# Fitting a minibinder to a DUF721 domain-containing protein

How can a small protein cover a surface that is partly oily and partly charged? On this target, a DUF721 domain-containing protein from Gammaproteobacteria, hydrophobic side chains lie among basic residues on helices and acidic ones on strands.

Target sequence: MRTNRTPPRRSRPETLGSALGDLSEQARDQVALAKLLRESLQPGLRAGFAGSDLDPGGTLTVFAAAPEWAARLRFEAGNMEQAAGNGGWPVRRVRIRLAL

Starting minibinder, 76 residues in three helices: MSEEELKREFKRYAFELYMRIRRRYEEAGEFDEEEDQLIRQTAFTLGRRAIRRFIRERGVDAEEALELILEALEEE

All structures and binding changes here are computed, not measured in the lab. Each variant is made from, and compared with, the current lead, initially the starting design.

## R24A+E30H+R53V+L73S

Problem: Does this variant bind more tightly or more loosely?

Solution: Far more loosely, by prediction. Binder Arg24 originally rests against target Ser24, and loop residue Glu30 pairs with target Arg28. The variant has no reliable pose, so contacts cannot assign blame.

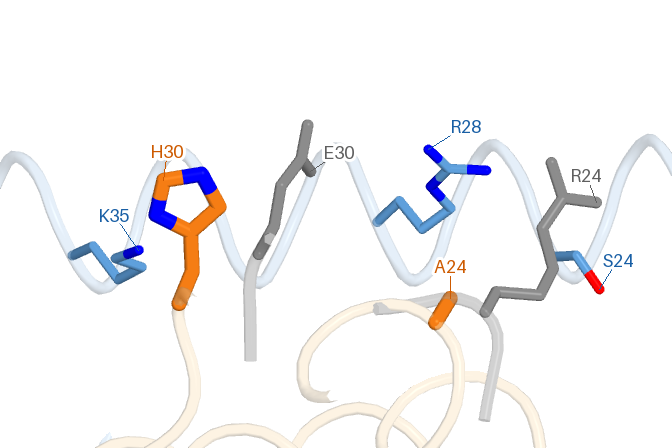
R24A+E30H near target Ser24, Arg28 and Lys35, with old side chains gray, new ones orange and target residues blue. Each close-up shows one of several predicted models, with close polar atoms joined by dashes; some don't hold up in repeat predictions, and the text doesn't count them.

## R24K+E30F+R53K

Problem: Might this variant bind more poorly?

Solution: Yes, poorer binding is expected. Binder Lys24 only grazes target Ser24, and Phe30 gives up the salt bridge to target Arg28 without finding another partner, a plausible cost.

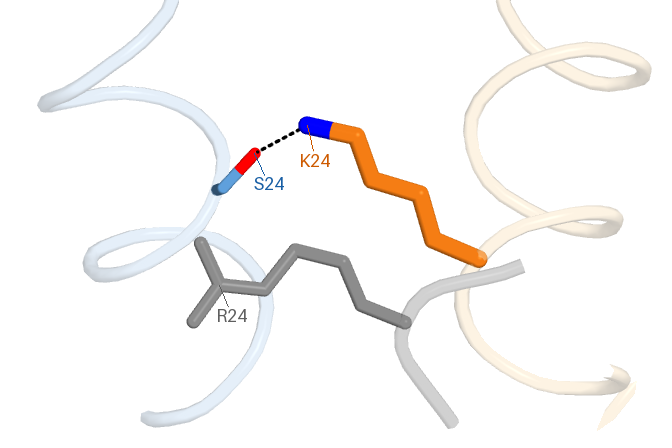
R24K beside target Ser24.

## L38I+F44I+L46A

Problem: Does this variant lose affinity?

Solution: Yes, predicted affinity is lost. On binder helix 2, Ile38 keeps target Phe49 but loses Ala34 and Lys35. Binder Ile44 and Ala46 scarcely reach the target, and the pose shifts. Thinner hydrophobic packing probably contributes.

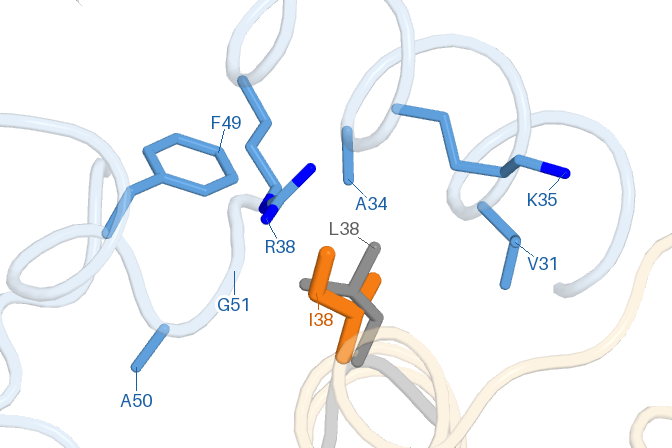
L38I among target Ala34, Lys35 and Phe49.

## F54Y

Problem: Is this variant affinity-enhancing, affinity-reducing or neutral?

Solution: Affinity-reducing, as modelled. Binder Phe54, on helix 2, lies against target Leu16; tyrosine makes no lasting contact, and binder Ala72 also loses Leu16. The added hydroxyl may fit poorly in these surroundings.

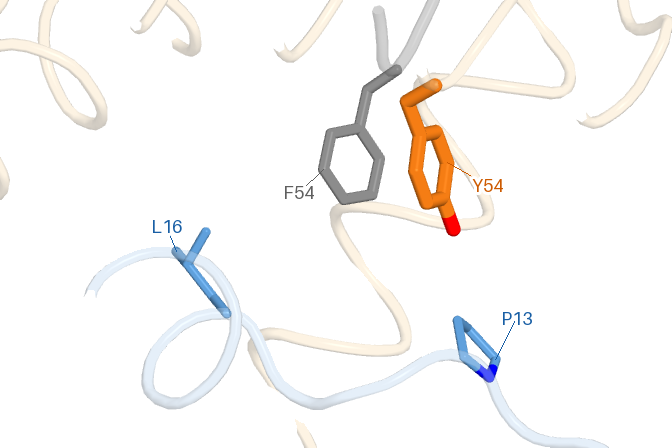
F54Y near target Pro13 and Leu16.

## E35S+R40K+E75K

Problem: Do these mutations reduce affinity?

Solution: Yes, they are predicted to reduce it. Short, uncharged Ser35 cannot keep the salt bridge from binder helix 2 to target Lys35. This is the likeliest cause, since the other two positions contribute little contact before or after.

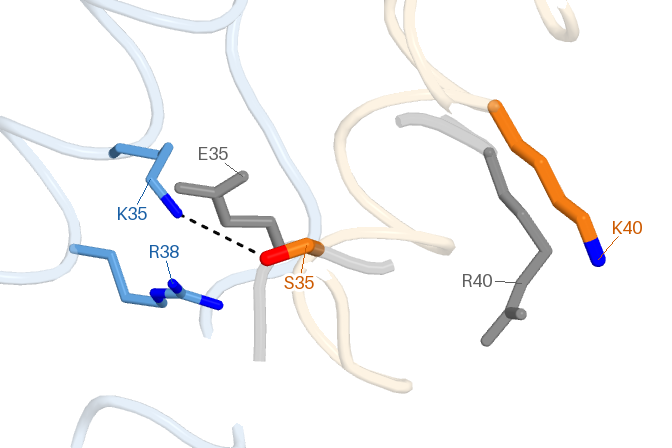
E35S+R40K with target Lys35 and Arg38.

## R24D+Y25F+E76Q

Problem: What do these mutations do to affinity?

Solution: They raise predicted affinity, and this variant becomes the current lead. On binder helix 1, Asp24 hydrogen-bonds to target Ser24, where arginine merely packed, while Phe25 retains target Arg28 and Val31. The binder's terminal Gln76 brushes target Leu20. The new bond may help, though no mutation is isolated.

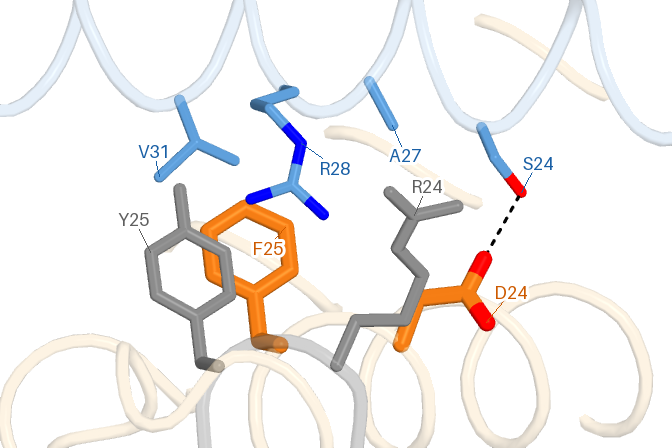
R24D+Y25F with target Ser24, Arg28 and Val31.

## E34D+F44I+R53G+Q76D

Problem: Is binding tighter or looser than in the current lead?

Solution: Looser, the model predicts. Binder Asp34 preserves a backbone hydrogen bond with target Arg38, and Ile44 still meets target Leu100. Contacts explain little here, although glycine at binder position 53 could destabilize helix 2.

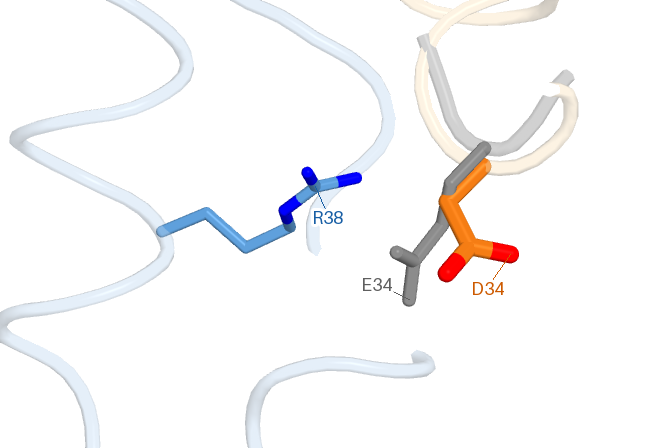
E34D beside target Arg38.

## R20M+A28D+Q37L+T42Y

Problem: Should we expect poorer binding?

Solution: Yes, poorer binding is predicted. Binder Leu37 loses target Ala50, and Tyr42 loses target Val31. Met20 gains target Leu23 and Asp28 pairs with target Arg28, but the pose shifts, and binder Asp24 and Glu30 lose their previous bonds. The gains apparently fail to repay that disruption.

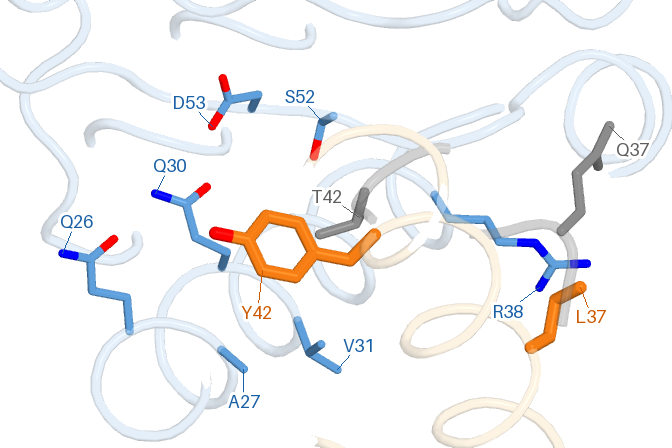
Q37L+T42Y with target Ala27, Gln30, Val31 and Arg38.

## L38Q+T45N+E75A

Problem: Is affinity lost in this variant?

Solution: Yes, computed affinity falls. Binder Gln38 gains target Val31 and a hydrogen bond to the Ser52 backbone, but loses Lys35 and Phe49. Binder Asn45 still meets target Asp53, and position 75 stays uninvolved. The polar bond seems a poor substitute for leucine's packing.

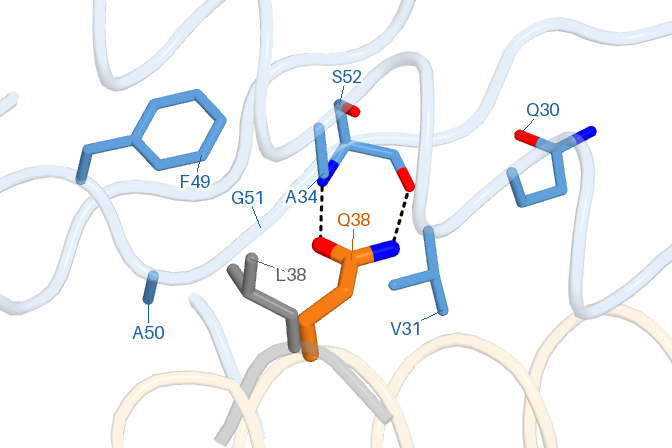
L38Q among target Val31, Ala34, Phe49 and Ser52.

## A72L

Problem: Classify this variant as affinity-enhancing, affinity-reducing or neutral.

Solution: Affinity-reducing, by prediction. Both alanine and leucine on binder helix 3 touch target Leu16. The extra bulk finds no new partner, and the contacts leave the decline unexplained.

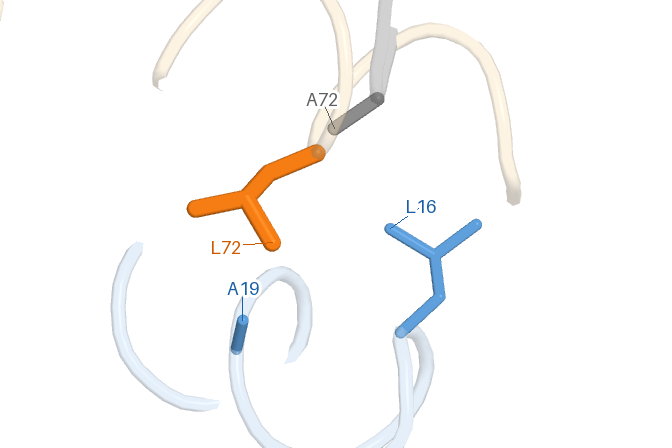
A72L near target Leu16 and Ala19.

## I21F+R53K+F54Y+R58L

Problem: Does this combination reduce affinity?

Solution: No, it raises predicted affinity and becomes the current lead. On binder helix 1, Ile21 reaches only target Ala27, whereas Phe21 spans Leu23, Ser24 and Ala27. Binder Tyr54, where phenylalanine had lost contact, meets target Leu16 and Ala19 and hydrogen-bonds to the Leu16 backbone. Binder Lys53 and Leu58 make no persistent contact.

F54Y alone was unfavorable earlier, so either its effect depends on context or the other mutations outweigh it.

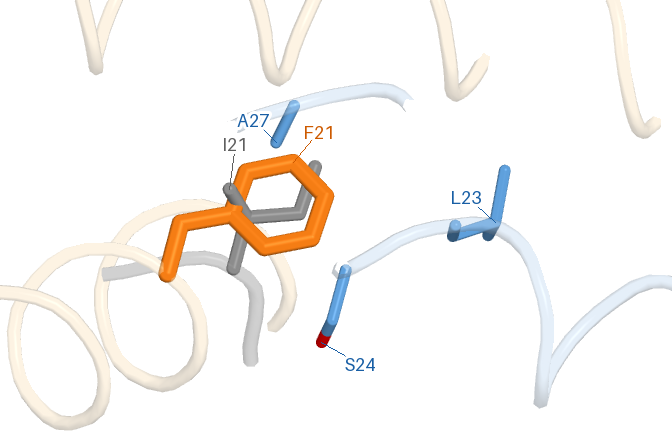
I21F against target Leu23, Ser24 and Ala27.

## A50L

Problem: What does this mutation do to affinity?

Solution: It raises computed affinity and is carried forward. Binder Ala50, on helix 2, hardly reaches target Leu23, whereas leucine settles against it, probably filling a hydrophobic gap. Here a single mutation earns the credit.

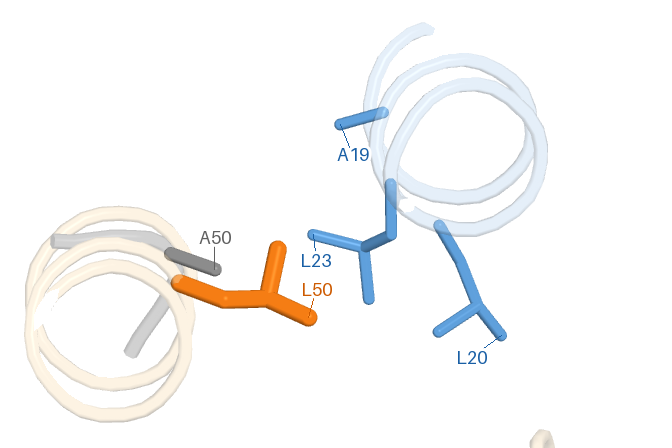
A50L near target Ala19, Leu20 and Leu23.

## L38N+I39V+L73Y

Problem: Does this variant hold the target more tightly or more loosely?

Solution: More loosely, as modelled. Binder Asn38 keeps target Ala34 but loses Lys35 and Phe49, while binder Glu35 switches its salt bridge from target Lys35 to Arg38. Val39 meets target Val31, and Tyr73 retains target Leu20. Removing binder Leu38 is again the main suspect.

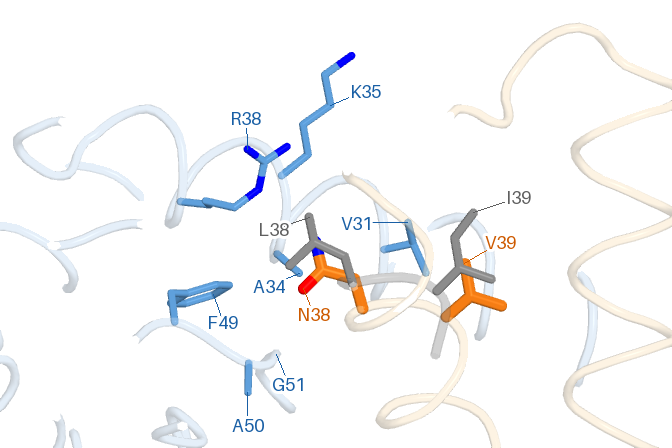
L38N+I39V with target Val31, Ala34, Lys35 and Phe49.

## F21V+Q37I+T45D+L46Q

Problem: Might binding be poorer in this variant?

Solution: Yes, much poorer binding is expected. Binder Asp45 puts a negative charge beside target Asp53. Val21 keeps only target Ala27, and binder Ile37 and Gln46 merely skim the surface. Repulsion and lost packing probably add together.

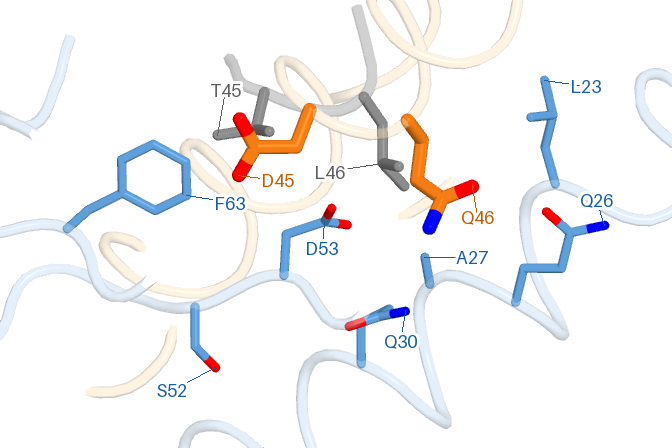
T45D+L46Q with target Gln26, Ala27, Asp53 and Phe63.

## K53V

Problem: Does this variant lose affinity?

Solution: No, predicted affinity is roughly preserved, and the current lead stays. Binder Lys53 now lies along target Leu16 and Ala19, while valine only brushes Leu16. That contact appears dispensable.

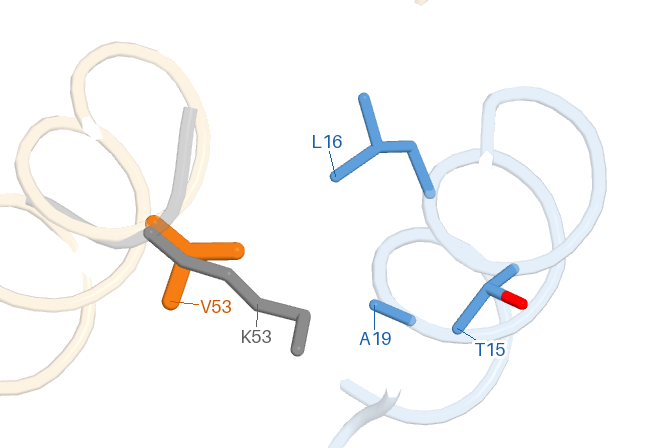
K53V near target Thr15, Leu16 and Ala19.

## F21Q+A28D+E34W+Y54L

Problem: Is this combination affinity-enhancing, affinity-reducing or neutral?

Solution: Affinity-reducing, in the prediction. Binder Trp34 spreads over target Ala34, Lys35, Arg38 and Phe49, and Leu54 keeps target Leu16. However, Gln21 loses target Leu23 and Ser24, and binder Asp28 gains a salt bridge to target Arg28 as Glu30 loses its own. Removing the binder's Phe21 ring may outweigh the additions.

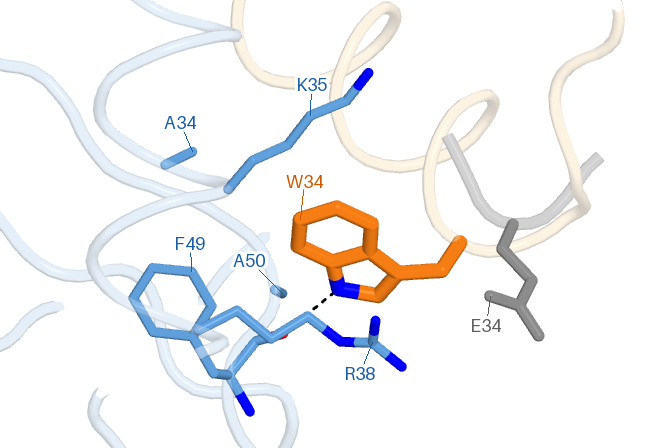
E34W near target Ala34, Lys35, Arg38 and Phe49, with the old binder laid onto the new pose.

## What this target wants

The best design carries I21F+R24D+Y25F+A50L+R53K+F54Y+R58L+E76Q. It has a confidently modelled interface and is predicted to bind far better than the start.

Final sequence: MSEEELKREFKRYAFELYMRFRRDFEEAGEFDEEEDQLIRQTAFTLGRRLIRKYIRELGVDAEEALELILEALEEQ

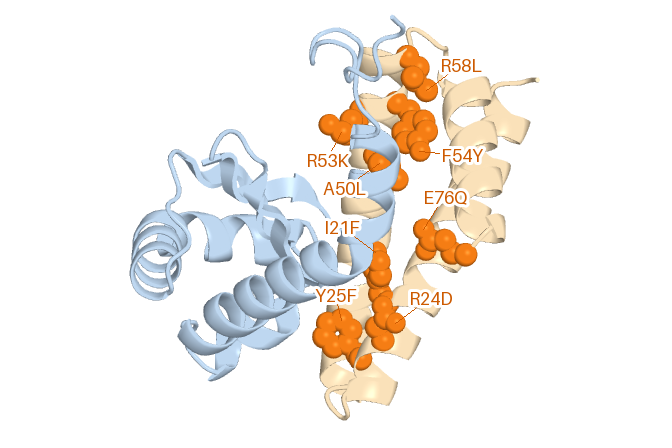
The final complex, with the target pale blue, the binder pale orange and side chains changed from the start as orange spheres.

The predictions favor hydrophobic coverage of the target's helical surface: binder Phe21 and Leu50 over target Leu23, an aromatic residue at binder position 25 against target Arg28 and Val31, and Leu46 on target Ala27. They also favor keeping binder Leu38 against target Ala34, Lys35 and Phe49. Every variant replacing it fares worse, although each carries other mutations.

Around this core, the favored design supplies polar partners: binder Asp24 for target Ser24, Glu30 and Glu35 for target Arg28 and Lys35, Arg49 for target Asp53, and Gln41 for the backbone of target Leu100. The last two binder residues are never varied, so their importance is inferred from contacts alone.

The predictions argue against an acidic side chain beside target Asp53, smaller or polar replacements in the hydrophobic core, and leucine at binder position 72. Added bulk appears most useful where it closes a gap and leaves existing contacts intact.